User: The target is a bacterial acetyltransferase: MRELVSQITGRPVDESTEIRLPFYTDCGVRIHLGKRVFINSNCMFTDLGTITLEDDALIGPNVTLATVNHRRNPAERRHLDLAPIVIKRRAWVGANATITPGVTIGENAIVAAGAVVTKDVAANTIVGGIPARVIGRI

The starting minibinder is: SELAQEYLQIHNGRPTAFDYLRDQLGEEAYERLRREYPPGAIPGDFDEEDVEAIEAMSDEELAAFLARRRAFNQEAFRRIQ

Computed backbone of the complex, before any changes:
Amino acid sequence: MRELVSQITGRPVDESTEIRLPFYTDCGVRIHLGKRVFINSNCMFTDLGTITLEDDALIGPNVTLATVNHRRNPAERRHLDLAPIVIKRRAWVGANATITPGVTIGENAIVAAGAVVTKDVAANTIVGGIPARVIGRI
Amino acid sequence: SELAQEYLQIHNGRPTAFDYLRDQLGEEAYERLRREYPPGAIPGDFDEEDVEAIEAMSDEELAAFLARRRAFNQEAFRRIQ
């Protein structure tokens, strides 16, 4: 598994990092994985806008990291706007969560299961709901 | 091969990615890039024929296939920037 992901991304994948199948990407070449990262089954990484998972990030099953938006103007709807996603060190993204383009999940932060995150999440906080709001602190 | 079976569990190259690259590069430049970096299969979701071909690959054939796909994507993004 790590060898295949390394060939897809064009970067070494640390021996401590694990990716479970199935796994979905756009191009794959814009995914960056740190050490001790865990990605559970059935995750969707639309990586055109770049996705970074820092060391010790934990991604639950059925998580979507979406870096792609269509334009708000209907006349331009077919065009794509990209913005990066960063999952900082030791952050935990719960099962079935959706992270939208341009969002940073702060160090140690927790995204509760099923949340839809539309704004940056501060370090050491817990967010949940649709749209996600702060529901606690680490 | 067993590695090829494992790769088929990785859904790499969704249609949206290719639409984006074509839009950013323009049709003519995109088609020239595809010809310059023939990936063995068109970037995008695999159809049934693609799956059968991948399943039959040796480890060496799969590595070469993945290298061609990676090179295409890397060059496309280099040109967009």
């Amino acid at each position: 598994m790590r060898e295949l992901v390394s060939q897809i991304t064009g970067r070494p994948v640390d021996e401590s990092t694990e990716i479970r199948l199935p796994f979905y990407t756009d191009c794959g070449v814009r995914i960056h994985l740190g050490k001790r990262v865990f990605i559970n089954s059935n995750c969707m990484f639309t990586d055109l806008g770049t996705i970074t998972l820092e060391d010790d990030a934990l991604i639950g099953p059925n998580v979507t990291l979406a870096t792609v938006n269509h334009r708000r103007n209907p006349a331009e709807r077919r065009h794509l706007d990209l913005a990066p996603i960063v999952i900082k060190r030791r952050a935990w993204v719960g099962a079935n969560a959706t992270i939208t383009p341009g969002v940073t999940i702060g160090e140690n932060a927790i995204v509760a299961a099923g949340a839809v995150v539309t704004k940056d999440v501060a370090a050491n906080t817990i967010v949940g709901g649709i749209p996600a709001r702060v529901i606690g602190r680490i | 091969s067993e590695l090829a079976q494992e790769y088929l569990q990785i859904h790499n190259g969704r249609p949206t990615a290719f639409d984006y690259l074509r839009d950013q590069l323009g049709e003519e430049a995109y088609e020239r890039l595809r010809r310059e970096y023939p990936p063995g299969a068109i970037p995008g979701d695999f159809d049934e024929e693609d799956v059968e071909a991948i399943e039959a690959m040796s480890d060496e054939e799969l590595a070469a296939f993945l290298a061609r796909r990676r090179a295409f994507n890397q060059e496309a993004f280099r040109r967009i920037q």

Expert: All structures and outcomes here are model predictions, so experiments might show something different.

User: What do the binder mutations F77→M and Q81→M do?

Expert: Predicted binding is about unchanged, so the starting design stays. M77 keeps the phenylalanine's contacts with target C27, R30 and L48 but loses V29, while position 81 only grazes the target either way.

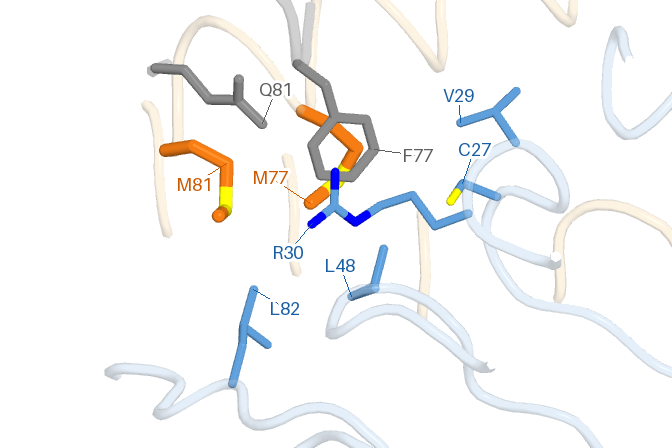
F77→M and Q81→M near target C27, R30 and L48, with old side chains gray, new ones orange and target residues blue. These views use one predicted model apiece and draw its polar contacts as dashes; the text counts only contacts that most of the models share.

User: What about Q9→A with N12→V?

Expert: The calculation strongly disfavors this candidate. Binder Q9 lies against target L21, and N12 hydrogen-bonds to target T25 and C27. Removing these side chains may loosen that stretch, but the candidate cannot be placed reliably.

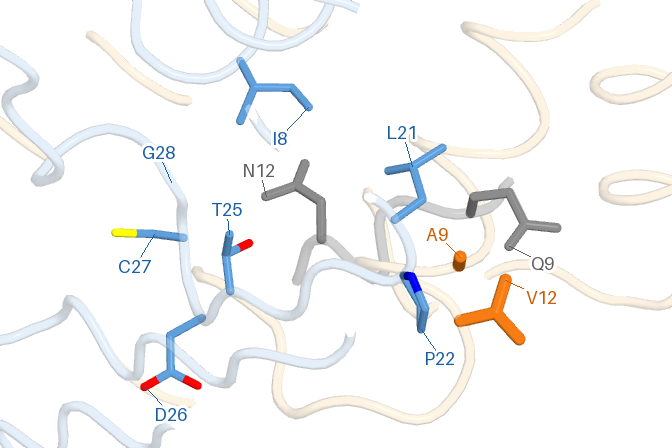
N12→V and Q9→A overlaid on the earlier pose, near target L21, T25 and C27.

User: And H11→M with T16→E?

Expert: These mutations are predicted to strengthen binding, giving the best design so far. M11 keeps histidine's backbone hydrogen bonds to target F23 and T25 and its contact with Y24, while E16 stays peripheral. Binder A17 gains target L48, and binder N12 trades its hydrogen bonds for packing against T25. Neither mutation can be credited alone.

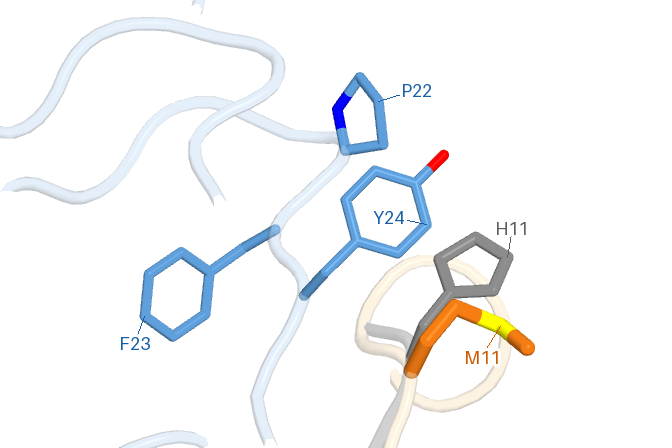
H11→M beside target P22, F23 and Y24.

User: Building on that, how do R14→F and E16→I fare?

Expert: They are disfavored by the calculation. F14 and I16 add packing against target T25 and L80 respectively, but arginine's salt bridge to target D26 disappears, as does binder M11's backbone bond to F23. The added packing may not repay those polar losses.

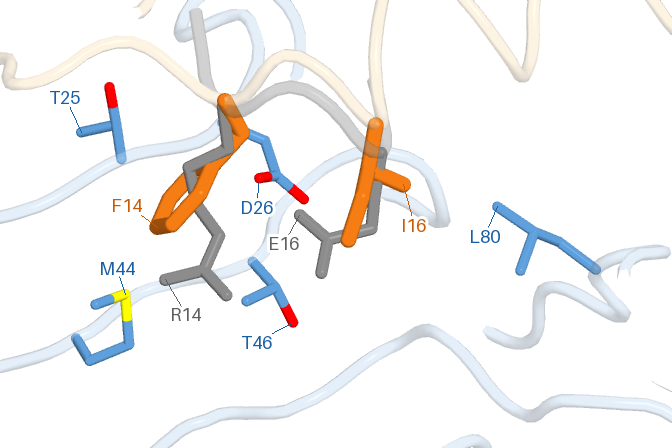
R14→F and E16→I near target T25, D26, M44 and L80.

User: What happens with L3→E and Y7→F?

Expert: Binding is predicted to weaken. E3 largely gives up leucine's contact with target L4, and F7 keeps L4 but no longer reaches I8. This hydrophobic face of the target helix probably ends up less well covered.

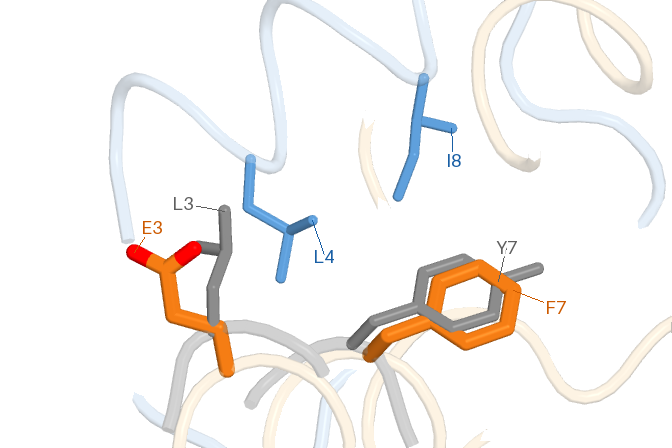
Y7→F and L3→E beside target L4 and I8.

User: How about R14→H and L66→A?

Expert: The pair is heavily disfavored by the calculation. Binder R14 forms a salt bridge with target D26 and L66 touches target Q7. Shorter side chains could forfeit both, though no dependable pose emerges to show it.

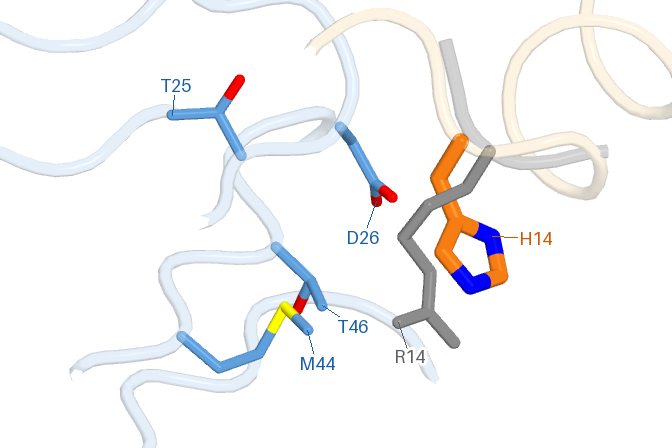
R14→H near target T25, D26 and M44.

User: And L62→Y with R70→Q?

Expert: This candidate is predicted to weaken binding greatly. Beforehand, binder R70 rests against target G10, while L62 has no lasting target contact. The candidate's placement is uncertain, leaving the cause unresolved.

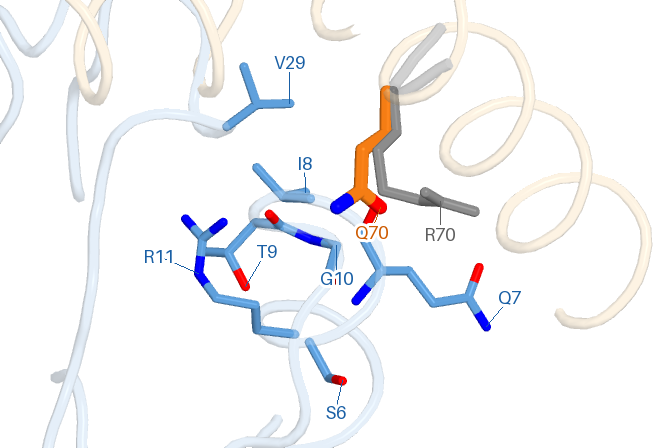
R70→Q overlaid on the earlier pose, near target Q7, G10 and V29.

User: What do F46→Y and N73→I do?

Expert: The calculation favors them, and both join the best design so far. I73 gives up asparagine's hydrogen bond to the target C27 backbone and packs against both C27 and V29, a patch that plausibly suits a nonpolar side chain. Backbone pairing also shifts, from binder Q9 with target F23 to binder I10 with target T25. Position 46 stays off the interface, though an indirect contribution is possible.

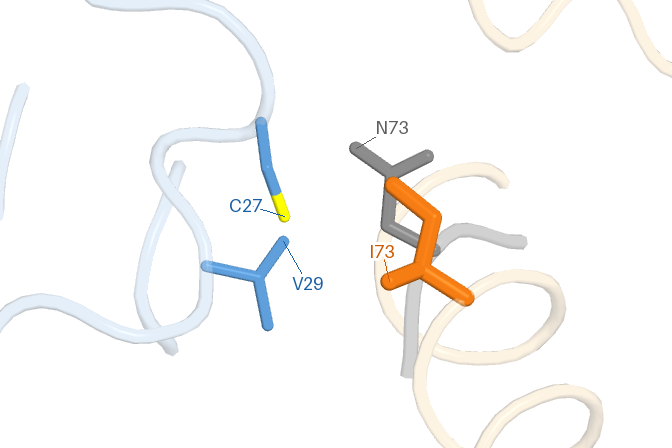
N73→I beside target C27 and V29.

User: What about E6→D, Y7→E and E49→F?

Expert: Much weaker binding is predicted. Position 6 leaves target M1 and L4 for L21, position 7 loses target I8, and position 49 remains out of contact. Replacing an aromatic ring with a carboxylate beside the hydrophobic helix face is a likely cost.

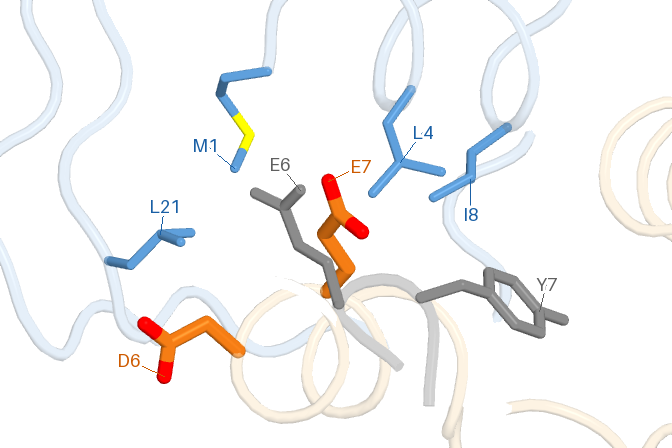
E6→D and Y7→E near target M1, L4, I8 and L21.

User: How do L3→M and R70→Y compare?

Expert: The calculation disfavors them. M3 touches target L4 as leucine does. Y70 retains packing against target T9, G10 and V29 but lacks arginine's hydrogen bond to the Q7 backbone, which may explain the decline.

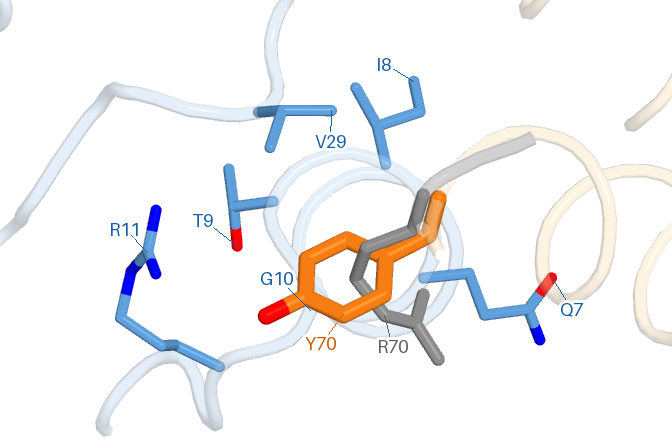
R70→Y near target Q7, T9, G10 and V29.

User: And P15→K with L66→Y?

Expert: They are predicted to weaken binding sharply. Y66 keeps leucine's contacts with target Q7 and I8, and position 15 stays off the target. Elsewhere, binder E6, R70 and F77 lose target L4, T9 and L48 respectively, perhaps because the bulkier ring shifts the fit.

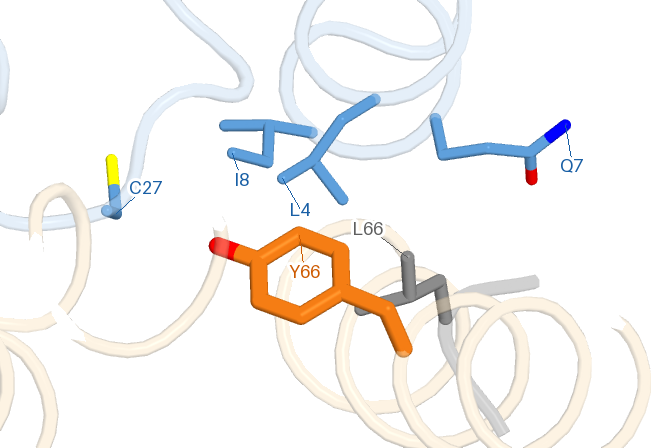
L66→Y beside target L4, Q7 and I8.

User: What if L66→Y comes with Q9→F and F77→M?

Expert: That combination is strongly disfavored by the calculation. It yields no trustworthy pose, so the fate of binder F77's packing against target R30, L48 and L82 is unknown. Both Y66 candidates fare poorly, although neither isolates that mutation.

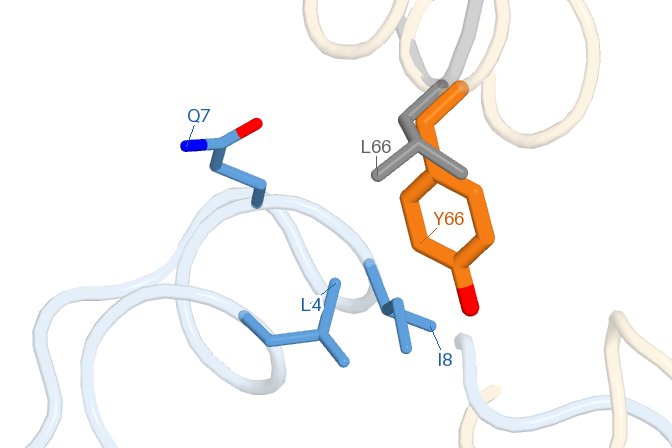
L66→Y overlaid on the earlier pose, near target L4, Q7 and I8.

User: What comes of L66→D and R70→S?

Expert: Predicted binding weakens greatly. D66 loses target I8, and the short S70 gives up arginine's hydrogen bond to the target Q7 backbone and most of its packing. This site seems to need nonpolar contact at binder position 66 and reach at 70.

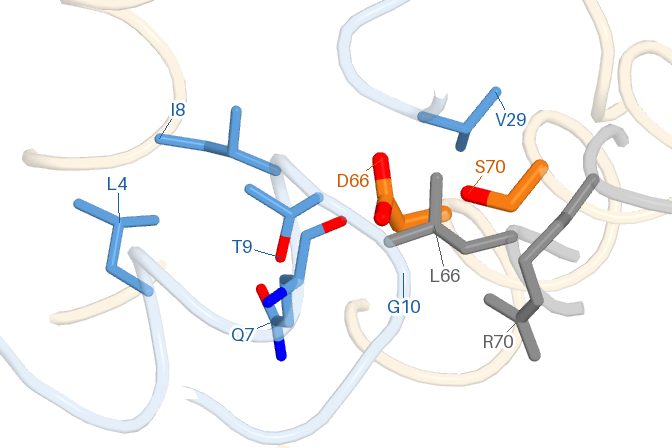
R70→S and L66→D near target Q7, I8, G10 and V29.

User: How about N12→R and P15→A?

Expert: The calculation is essentially indifferent, so neither is kept. R12 lies against target Y24, whereas N12 only brushes M44, and position 15 still makes no lasting contact. Binder L66 loses target I8, possibly offsetting the gain.

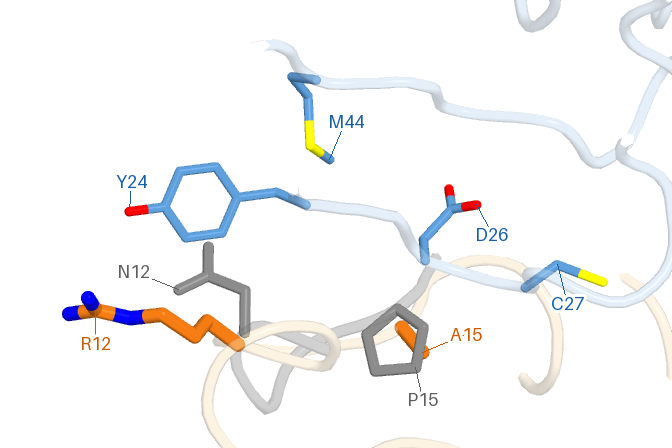
N12→R and P15→A with target Y24, D26 and M44.

User: And E6→L, Q9→R and R14→G?

Expert: This candidate is predicted to strengthen binding and becomes the best design so far. L6 keeps glutamate's contacts with target M1 and L4 and adds L21, matching a hydrophobic patch with a hydrophobic side chain. Position 9 remains marginal, and R14 has already lost its steady target contacts, so glycine removes none. Leucine is the likeliest contributor, but it is not tested alone.

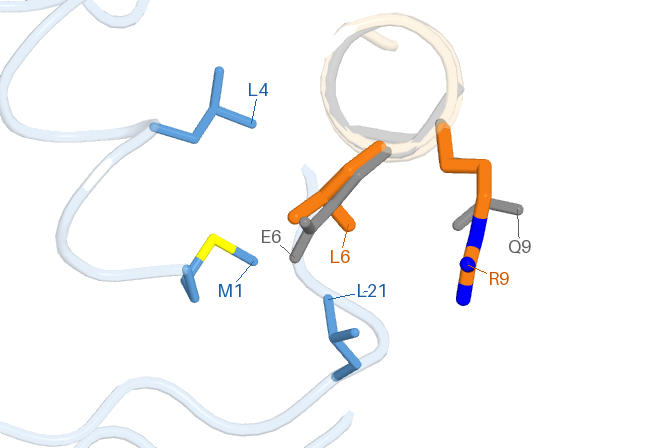
E6→L and Q9→R near target M1, L4 and L21.

User: From there, what do N12→K, D19→F and Q74→N do?

Expert: They leave predicted binding about level and are not carried forward. K12 preserves asparagine's contact with target Y24 and its backbone bond to T25, which needs no particular side chain. Binder positions 19 and 74 have little or no target contact.

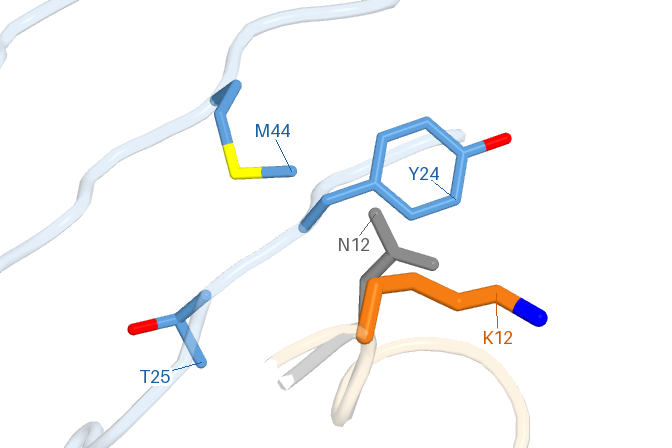
N12→K beside target Y24, T25 and M44.

User: What about L6→F with E16→K?

Expert: The calculation disfavors the pair. F6 holds target L21 but loses M1 and L4, suggesting that a rigid ring fits this patch less well than leucine. The charge reversal at binder position 16, which loses a faint contact with target L80, could also matter.

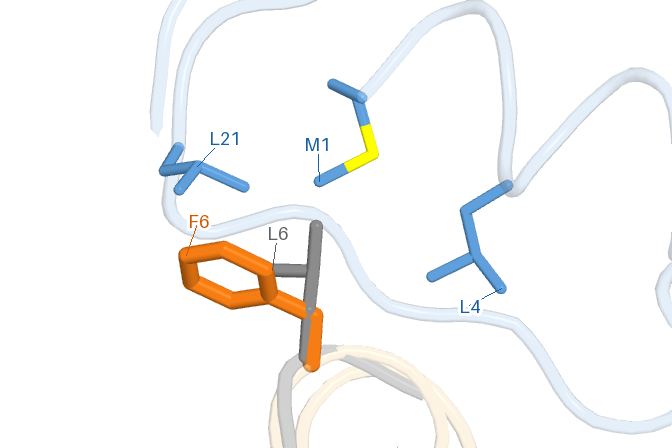
L6→F near target M1, L4 and L21.

User: How do M11→L, G13→I and R69→I fare?

Expert: They are predicted to weaken binding substantially. I13 gains packing against target D26, but L11 slips from target T25 and binder N12 loses its backbone bond there. I69 also drops arginine's hydrogen bond to the target C27 backbone. Replacing glycine with a branched residue may distort the loop, although the effects cannot be separated.

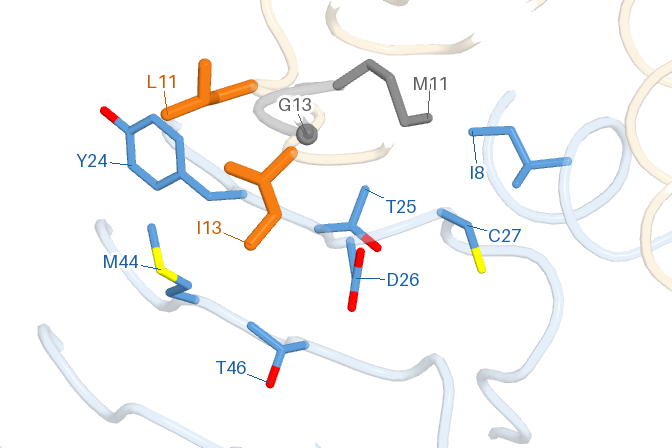
M11→L and G13→I near target Y24, T25, D26 and C27.

User: And P15→G with L21→F?

Expert: Predicted binding hardly changes, so the best design so far stands. Neither binder position has a persistent target contact before or after mutation, which fits the neutral result.

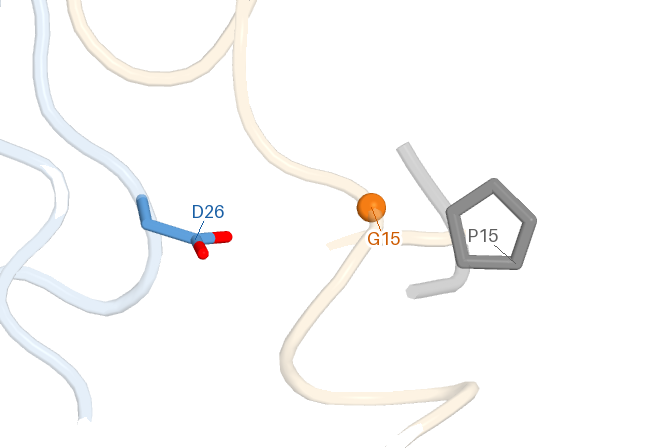
P15→G with target D26.

User: Which design is best overall, and what does this target want from a binder?

Expert: The best design carries E6→L, Q9→R, H11→M, R14→G, T16→E, F46→Y and N73→I. The calculation strongly favors it over the start and models its interface with confidence.

Its sequence is: SELAQLYLRIMNGGPEAFDYLRDQLGEEAYERLRREYPPGAIPGDYDEEDVEAIEAMSDEELAAFLARRRAFIQEAFRRIQ

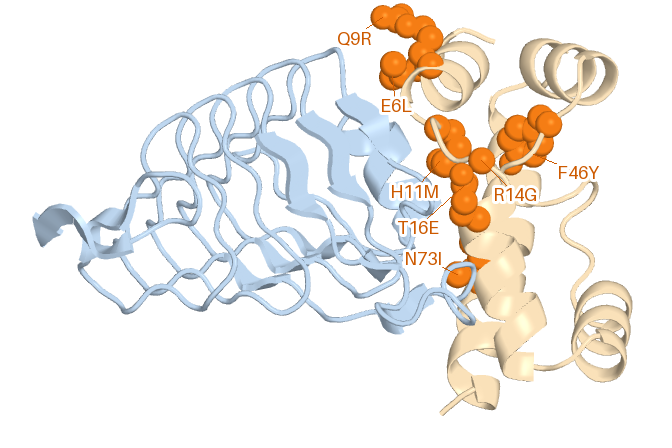
The final complex, with the target pale blue, the binder pale orange and side chains that differ from the start as orange spheres.

The predictions favor hydrophobic cover for target M1, L4, I8 and L21, supplied by binder L3, L6, Y7 and I10. Next to this, binder I10 and N12 form backbone hydrogen bonds with target T25. Position 12 tolerates long polar side chains, while G13 may help the loop keep its shape.

On the binder's last helix, the favored arrangement puts leucine at 66 against target Q7 and I8, isoleucine at 73 against C27 and V29, and arginines at 69 and 70 within hydrogen-bonding reach of the C27 and Q7 backbone. Binder F77 and Y20 together cover target L48, L80 and L82, with methionine tolerated at 77 in the starting design, and binder D23 hydrogen-bonds to target H79.

The calculation disfavors candidates with acidic residues at binder positions 3, 7 or 66, aromatic rings at 6 or 66, a replacement for R70, or branched residues at 12 or 13. Because every candidate combines mutations, these preferences for single positions remain inferences.